Designing an antibody against a DUF4162 domain

The target is a DUF4162 domain-containing protein from an unclassified Geomicrobium.

Target sequence: MNNGQQVAYGSLQQIKAAYRSRTIRIKADFSLDYLLTLNGVIDVQEEAHETRVVVQTEAIVNAVFEALHNKGNVQLFAVEEPTLHDIFIDKAGSAHA

Starting antibody Fv, with heavy (HC) and light (LC) chains each numbered sequentially: VH: EVQLVESGGGLVQPGGSLRLSCATSGYTFGDYGVHWMRQAPGKGLEWVAGIKTRFGYTSHNQRFMDRFTISVDKSTSTAYMQMNSLRAEDTAVYYCARQVLPDDSYYDFGMDVWGQGTLVTVSS VL: DIQMTQSPSSLSASVGDRVTITCRASQDIFGFLNWYQQKPGKAPKLLIYYADNLQSGVPSRFSGSGSGTDYTLTISSLQPEDFATYYCQQSLTWPFTFGQGTKVEIK

Predicted complex (target, then binder):
Amino acid sequence: MNNGQQVAYGSLQQIKAAYRSRTIRIKADFSLDYLLTLNGVIDVQEEAHETRVVVQTEAIVNAVFEALHNKGNVQLFAVEEPTLHDIFIDKAGSAHA
Amino acid sequence: EVQLVESGGGLVQPGGSLRLSCATSGYTFGDYGVHWMRQAPGKGLEWVAGIKTRFGYTSHNQRFMDRFTISVDKSTSTAYMQMNSLRAEDTAVYYCARQVLPDDSYYDFGMDVWGQGTLVTVSS
Amino acid sequence: DIQMTQSPSSLSASVGDRVTITCRASQDIFGFLNWYQQKPGKAPKLLIYYADNLQSGVPSRFSGSGSGTDYTLTISSLQPEDFATYYCQQSLTWPFTFGQGTKVEIK
């Protein structure tokens, strides 16, 4: 809301982008930084036990999956859709730009 | 009218440097990626470097190592490519082009608008 | 890097001919393939994006097809203004890579 109404509607373009994006949770025994070279990969975020790969749309998920072949062992590959919390935080949290 | 205009080409000796500019107009700069391609005389096209202007993510073709770097100035809607340690084989026409970053589609639209090119000649 | 191989490197054709140019990627590129036309002294012009989508303002005699590693540009009835060099380009991953080009010449 609220009078974050302008933030929630700050751009229809930004709302559509957040809805279309997907986060892929990957656990692998090799570095995933090279995935930043794929068109449509927005971010690669290493966490303690897994890596989150944010992609522009669901169609890029297949390209990411294929890019993991012959690189090592992949223990987890799970695709998450954005939640309402992710959409609202992204719009409100765009402050680092 | 959407336009991209390259400048900064010219004659330079081996080991020299040039800074190429890609001035853009007629569109929202942050909605598109910018890429540099080159074409040596009588040869094919080669991608040199790119930037996703909205996110500031840049990369360049590894075959050039770190001799070429790309940057943008959002306030002037201009992309730049700094070219250092130039060699004779870097002689080419250099193009900049924009790539649509679609908000409604995951599809890559290719590079839909190109500049006219600027010639870089590296000769002693 | 993903290698792009075009075939043929050149061809001769007459106005009205059907022309087919093929492009093979060294790995699956998931349809992230574009076609460009370039005339001497000019910048490339986008014809087809994402394998089979016709760019705005491009004549309908141009079409693209393919998937996986194999892609095709077709000109259904060659016109005088179509004599040019054609390039395929993969846009799956950086560095973007181009085929070596196919020169289409008048017979």
């Amino acid at each position: 809301m609220n009078n974050g109404q302008q933030v929630a509607y700050g751009s229809l373009q930004q709302i559509k982008a957040a809805y279309r994006s997907r986060t892929i949770r990957i656990k692998a025994d090799f570095s995933l930084d090279y995935l930043l070279t794929l068109n449509g990969v927005i971010d690669v975020q290493e966490e303690a036990h897994e890596t989150r790969v944010v992609v522009q749309t669901e169609a890029i998920v297949n390209a990411v999956f294929e890019a993991l072949h012959n690189k090592g062992n992949v223990q987890l590959f799970a695709v998450e859709e954005p939640t309402l919390h992710d959409i609202f935080i992204d719009k409100a949290g765009s402050a680092h730009a | 009218e959407v336009q991209l205009v390259e400048s900064g080409g010219g004659l330079v000796q081996p080991g020299g440097s040039l800074r190429l500019s890609c001035a853009t107009s007629g569109y929202t700069f942050g909605d598109y990626g910018v890429h540099w391609m080159r074409q040596a005389p009588g040869k094919g096209l080669e991608w040199v470097a790119g930037i996703k202007t909205r996110f500031g993510y840049t990369s360049h073709n590894q075959r050039f190592m770190d001799r070429f770097t790309i940057s943008v100035d959002k306030s002037t809607s201009t992309a730049y490519m700094q070219m250092n340690s130039l060699r004779a084989e870097d002689t080419a026409v250099y193009y900049c082009a924009r790539q649509v970053l679609p908000d409604d589609s995951y599809y890559d639209f290719g590079m839909d608008v190109w500049g006219q090119g600027t010639l870089v000649t590296v000769s002693s | 890097d993903i290698q792009m191989t075009q075939s043929p490197s050149s061809l001769s054709a007459s106005v009205g001919d059907r022309v087919t140019i093929t492009c093979r990627a060294s790995q699956d590129i998931f349809g992230f393939l574009n076609w460009y036309q370039q005339k001497p002294g000019k910048a490339p012009k986008l014809l087809i994006y994402y394998a089979d989508n016709l760019q705005s303002g491009v004549p309908s005699r141009f079409s693209g097809s393919g998937s996986g590693t194999d892609y095709t540009l077709t000109i259904s009835s060659l016109q005088p203004e179509d004599f040019a060099t054609y390039y395929c380009q993969q846009s799956l991953t950086w560095p973007f890579t181009f085929g070596q080009g196919t020169k289409v010449e008048i017979k």

All structures here are computed, so every effect on binding is a prediction rather than a measurement.

What happens with HC Ser105→Tyr/LC Trp94→Thr, when the serine grazes target Gln56 and the tryptophan shares a backbone hydrogen bond with target Thr37? Predicted affinity falls, and the starting design remains the parent, the best so far. The variant has no reliable pose to reveal why.

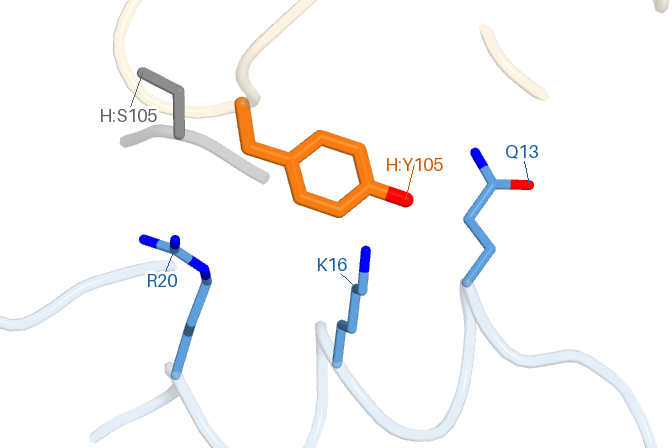
HC Ser105→Tyr on the parent's pose near target Gln13, Lys16 and Arg20, with the old side chain gray, the new orange and the target blue. In every panel, a dashed line is a polar contact in that particular model; some don't hold up in repeat predictions, and the text doesn't count them.

How about HC Ser105→Arg/LC Phe32→Gly, changing that serine and a ring resting on target Ile60? This pair is predicted to diminish binding. Its placement is uncertain, though glycine could not supply the ring's packing.

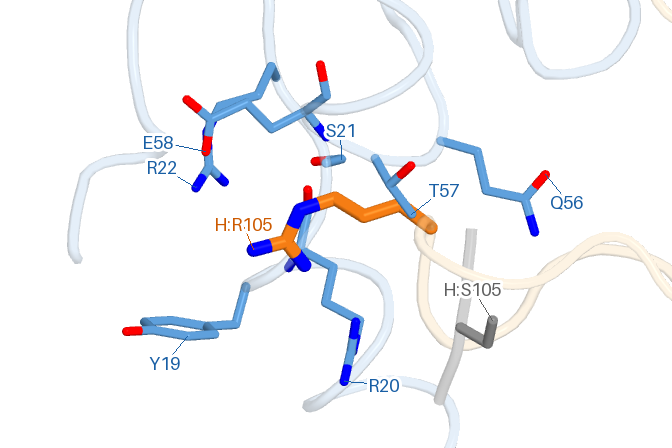
HC Ser105→Arg on the parent's pose, near target Arg20, Gln56 and Glu58.

LC Ser91 and Leu92 both hydrogen-bond through their backbones to target Asn39, and the leucine touches target Leu38. What does LC Ser91→Thr/Leu92→Val do? It is expected to reduce affinity. No dependable pose emerges, but side chains that branch near the backbone may distort those bonds.

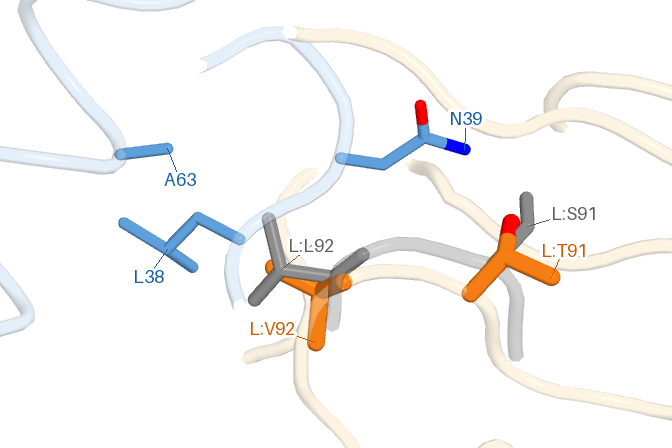
LC Ser91→Thr/Leu92→Val on the parent's pose, with target Leu38, Asn39 and Ala63.

What of HC Leu101→Ala/Tyr106→Phe, where the leucine lacks a steady contact and the tyrosine brushes target Thr57? Predicted affinity holds about level, so the parent stays. In a shifted pose, HC Phe106 lies against target Gln56 and bonds to it through the backbone. Contacts also appear at target Thr37, Gly40 and Ile42, without evident benefit.

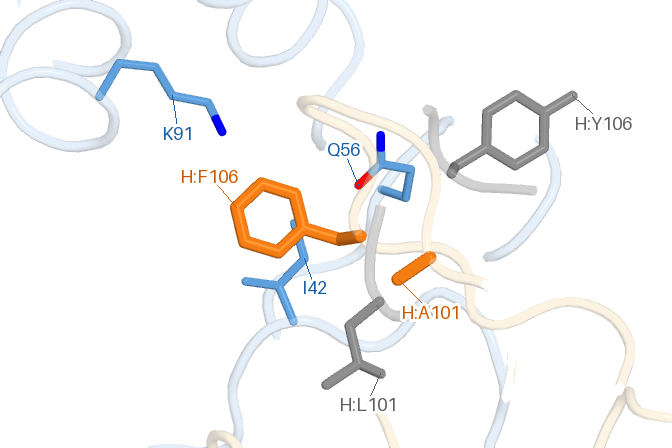
HC Leu101→Ala/Tyr106→Phe in the new pose, with target Ile42, Gln56 and Lys91.

HC Tyr57 touches target Leu36, while LC Phe30 meets target Asn62, Ala63 and Glu66. How does HC Tyr57→Phe/LC Phe30→Tyr fare, removing one hydroxyl and adding another? Predicted affinity rises, and this variant becomes the parent. The binder shifts: HC Phe57 adds target Thr37, and LC Tyr30 trades target Glu66 for Ala59 and Ile60. Broader nonpolar packing may help, though neither substitution is tested alone.

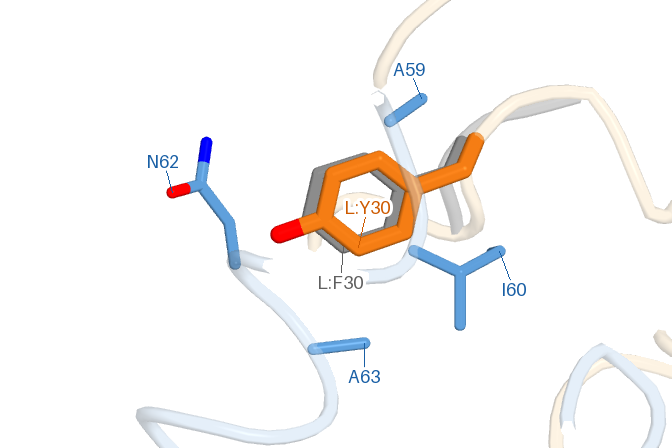
LC Phe30→Tyr in the new pose, with target Ala59, Ile60, Asn62 and Ala63.

With HC Ser105 now against target Gln14 and HC Phe109 against target Gln56, what follows from HC Ser105→Thr/Phe109→Leu? Predicted binding is essentially unchanged, and neither is kept. The threonine retains the serine's contact, while the leucine makes no lasting one, suggesting the ring's contact matters little here.

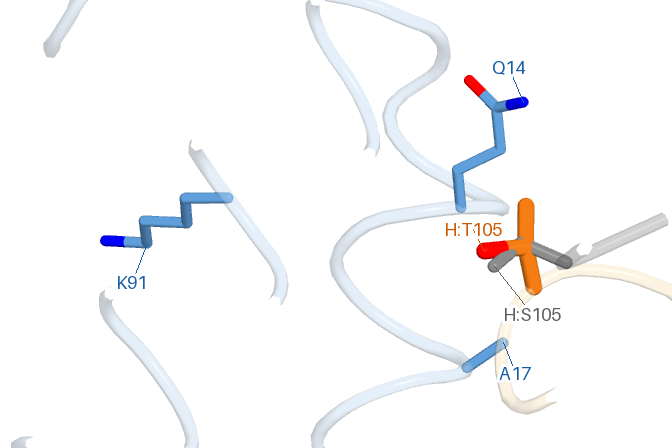
HC Ser105→Thr with target Gln14, Ala17 and Lys91.

HC Asp104 has no steady partner, while LC Thr93 hydrogen-bonds to the backbone of target Thr37 and touches target Leu38. Where does HC Asp104→Arg/LC Thr93→Ile lead? It is predicted to boost binding greatly, and both substitutions carry forward. The arginine only skims target Gln14, the isoleucine covers target Thr37 and Leu38, and LC Trp94 gains packing against that threonine. Nonpolar contact may outweigh the lost bond, although the charge reversal could also contribute.

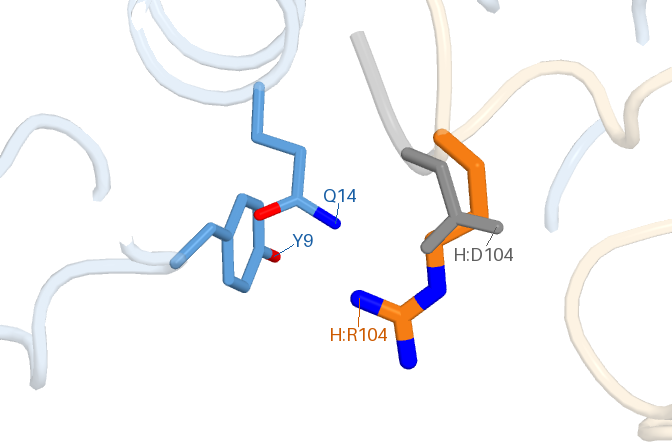
HC Asp104→Arg in the new pose, with target Tyr9 and Gln14.

HC Phe57 rests on target Leu36 and Thr37. HC Pro102 touches target Gly40, Ile42 and Gln56, its backbone bonding to the last. What would you expect from HC Phe57→Tyr/Pro102→Gly? Predicted affinity rises, giving a new parent. The tyrosine adds target Asp33, and the glycine makes no stable contact. As the pose shifts, HC Tyr107 gains target Gly40 and Gln56 plus a hydrogen bond to target Thr57, while some contacts at target Thr37 and Leu38 disappear. Glycine's flexibility may let the HC loop settle differently.

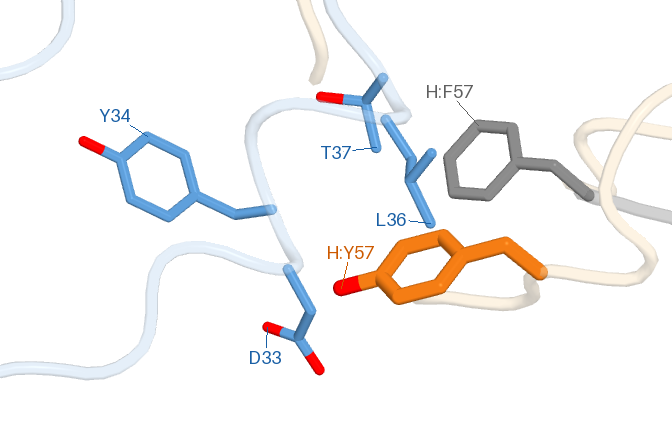
HC Phe57→Tyr with target Asp33, Tyr34, Leu36 and Thr37.

What if HC Tyr57→Asn/LC Ile93→Asn replaces the ring on target Asp33, Leu36 and Thr37 and the isoleucine on target Leu38? Predicted affinity falls sharply. HC Asn57 loses hold of the target, whereas LC Asn93 keeps its packing and hydrogen-bonds to target Thr37 and the Leu38 backbone. The new bonds apparently cannot repay the lost nonpolar surface.

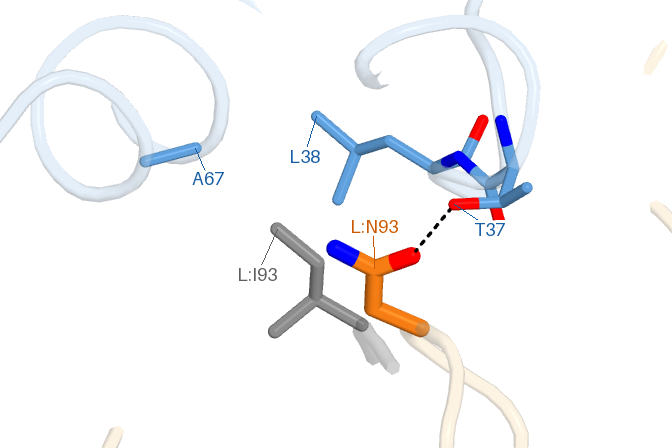
LC Ile93→Asn with target Thr37, Leu38 and Ala67.

And LC Leu92→Ile/Ile93→Glu, where both old residues touch target Leu38 and the leucine's backbone bonds to target Asn39? The pair is expected to reduce affinity greatly. Without a trustworthy pose the cause is conjecture, but a charge beside the target leucine could be costly, as could altered branching.

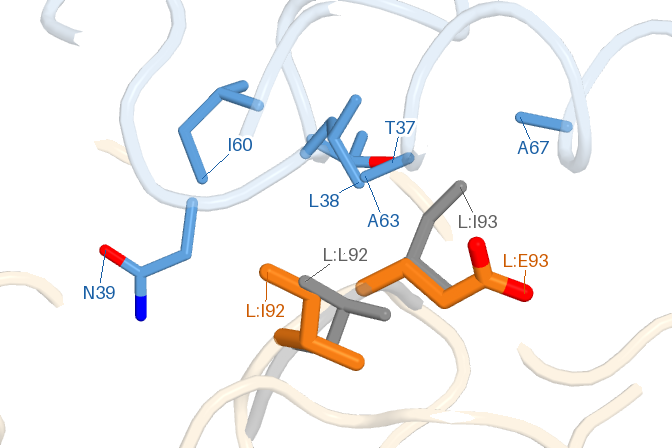
LC Leu92→Ile/Ile93→Glu on the parent's pose, near target Thr37, Leu38 and Asn39.

LC Phe32 lies against target Asn39 and Ile60. What comes of exchanging side chains with that same LC leucine, in LC Phe32→Leu/Leu92→Phe? The swap is predicted to diminish binding. In a different pose, LC Leu32 meets target Ala59 and Ile60, and LC Phe92 leaves the target loop for Asn62, Ala63 and Glu66 on a helix. Losing the backbone bond may be part of the cost.

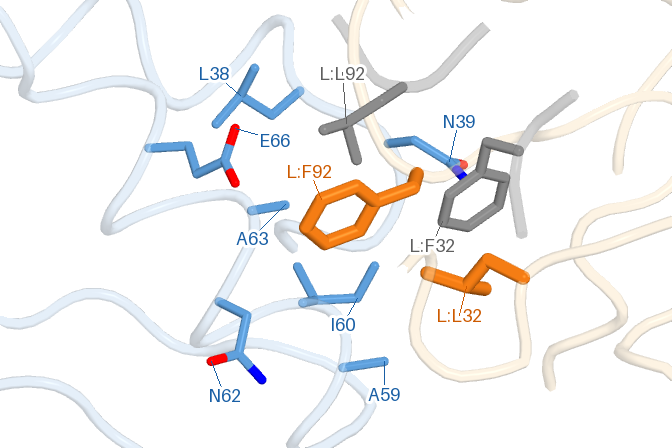
LC Phe32→Leu/Leu92→Phe with target Leu38, Asn39, Ile60 and Ala63.

How does HC Phe55→Leu/LC Phe32→Trp do, shrinking a residue on target Leu36 and Ile42 while enlarging the one on target Asn39 and Ile60? Predicted affinity falls steeply. The leucine keeps only target Leu36 and the tryptophan only target Asn39. HC Tyr107 also loses target Ile60, and LC Tyr30 loses target Asn62. Uncovering two target isoleucines is a plausible cause.

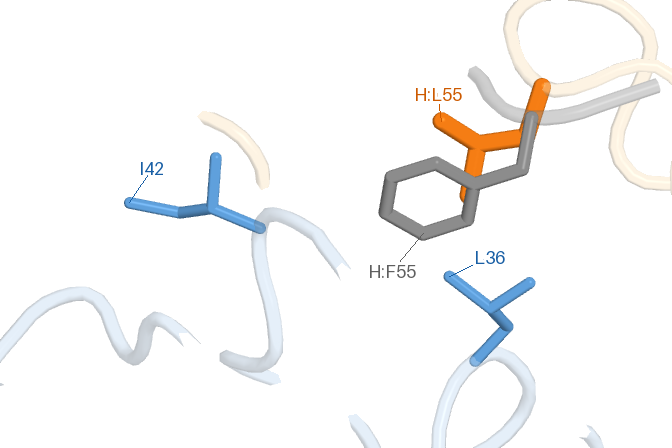
HC Phe55→Leu in the new pose, with target Leu36 and Ile42.

Target Asn39 meets both the LC Phe32 ring and, by a hydrogen bond, the HC Asp108 backbone. What is the effect of HC Asp108→Gly/LC Phe32→Leu? It is predicted to diminish binding severely. Both positions release the asparagine, though the leucine keeps target Ile60. The binder shifts, and HC Tyr107 loses target Thr57 and Ile60. New contacts, including a bond from HC Gln99 to target Asn39, seem insufficient to compensate.

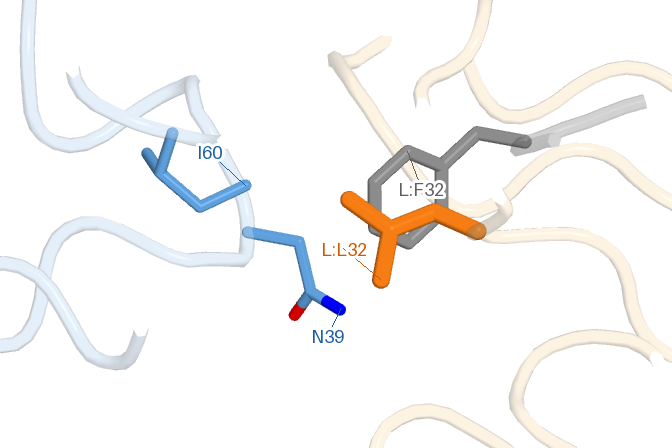
LC Phe32→Leu with target Asn39 and Ile60.

HC Tyr107 spans target Gly40, Gln56 and Ile60 and bonds to target Thr57, while LC Tyr30 touches target Asn62 and Ala63. What does HC Tyr107→His/LC Tyr30→Phe bring? A large fall in predicted affinity. The phenylalanine keeps both contacts in a shifted pose, but the histidine retains only target Gln56, suggesting its smaller ring lacks the reach.

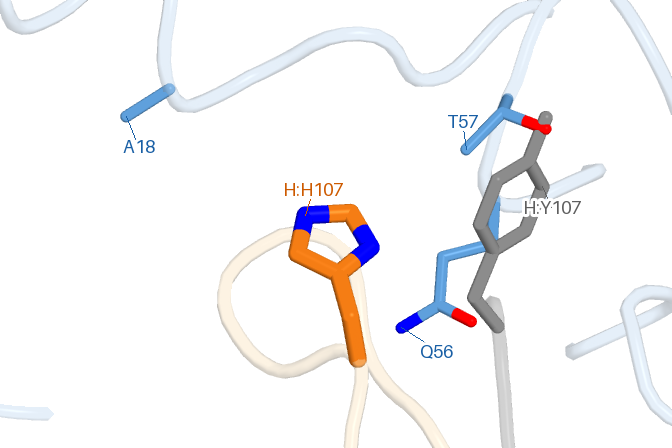
HC Tyr107→His in the new pose, with target Ala18, Gln56 and Thr57.

What about HC Tyr107→Gln/LC Ile93→Leu, altering the same HC tyrosine and the isoleucine on target Leu38? This variant is expected to reduce affinity substantially. It cannot be placed reliably, though flexible glutamine may be a poor replacement for a broad ring.

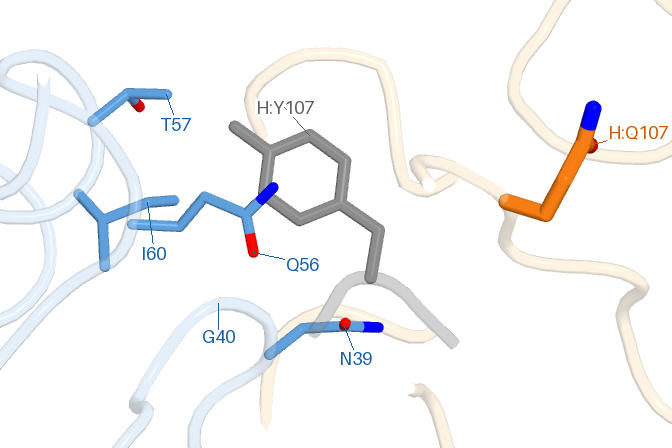
HC Tyr107→Gln on the parent's pose, near target Gly40, Gln56, Thr57 and Ile60.

HC Tyr106 covers target Gly40 and Ile42, and its backbone bonds to target Gly40 and Gln56. How does HC Tyr106→Lys/LC Ile93→Pro fare, also changing the residue on target Leu38? Predicted affinity falls far below the parent's. The lysine keeps only the bond to target Gln56, and the proline scarcely reaches target Thr37 and Leu38. In the shifted pose HC Arg104 gains target Ser21 and Asp90, but HC Phe55 and Tyr107 lose contacts, so the disruption seems to spread across the aromatic cluster.

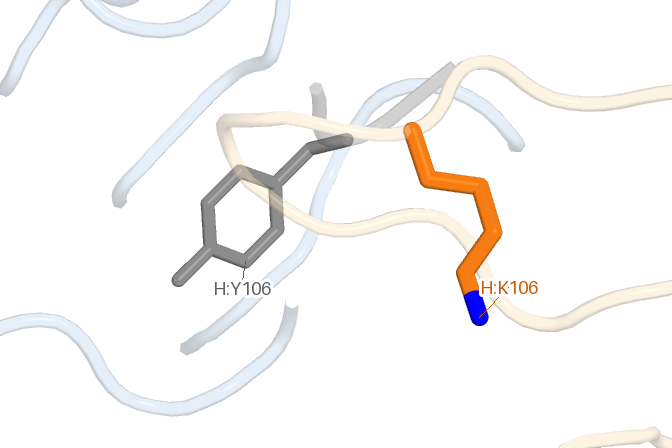
HC Tyr106→Lys in the new pose, with no target residue close enough to draw.

The best design overall carries HC Pro102→Gly/Asp104→Arg and LC Phe30→Tyr/Thr93→Ile, with HC Tyr57 restored. Its predicted affinity is far above the starting design's, and its interface is modeled with confidence.

Final sequence: VH: EVQLVESGGGLVQPGGSLRLSCATSGYTFGDYGVHWMRQAPGKGLEWVAGIKTRFGYTSHNQRFMDRFTISVDKSTSTAYMQMNSLRAEDTAVYYCARQVLGDRSYYDFGMDVWGQGTLVTVSS VL: DIQMTQSPSSLSASVGDRVTITCRASQDIYGFLNWYQQKPGKAPKLLIYYADNLQSGVPSRFSGSGSGTDYTLTISSLQPEDFATYYCQQSLIWPFTFGQGTKVEIK

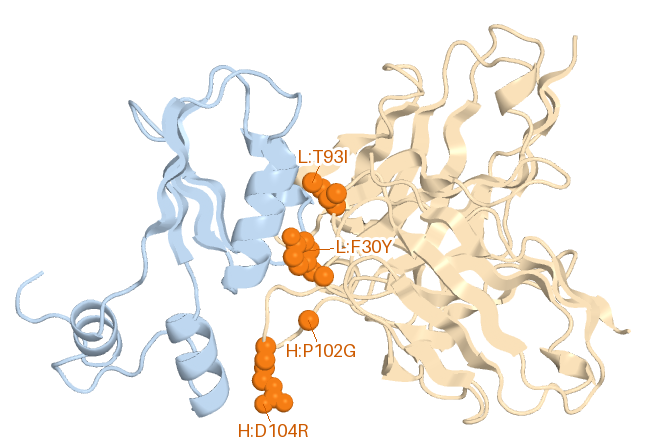
The final complex, with the target pale blue, the binder pale orange and side chains that differ from the start as orange spheres.

So what does this target want? The predictions favor aromatic rings around its loop from Leu38 to Gly40: HC Phe55 and Tyr57 on target Leu36, HC Tyr106 on target Gly40 and Ile42, HC Tyr107 and LC Phe32 on target Ile60, and LC Trp94 on target Thr37. They favor nonpolar LC Leu92 and Ile93 against target Leu38, and backbone bonds from LC Ser91, LC Leu92 and HC Asp108 to target Asn39. HC Gly102, HC Arg104 and LC Tyr30 accompany predicted gains, although paired substitutions leave individual credit uncertain. The predictions disfavor resizing those rings, putting polar residues or proline at LC 93, and trading broad packing for a few extra hydrogen bonds.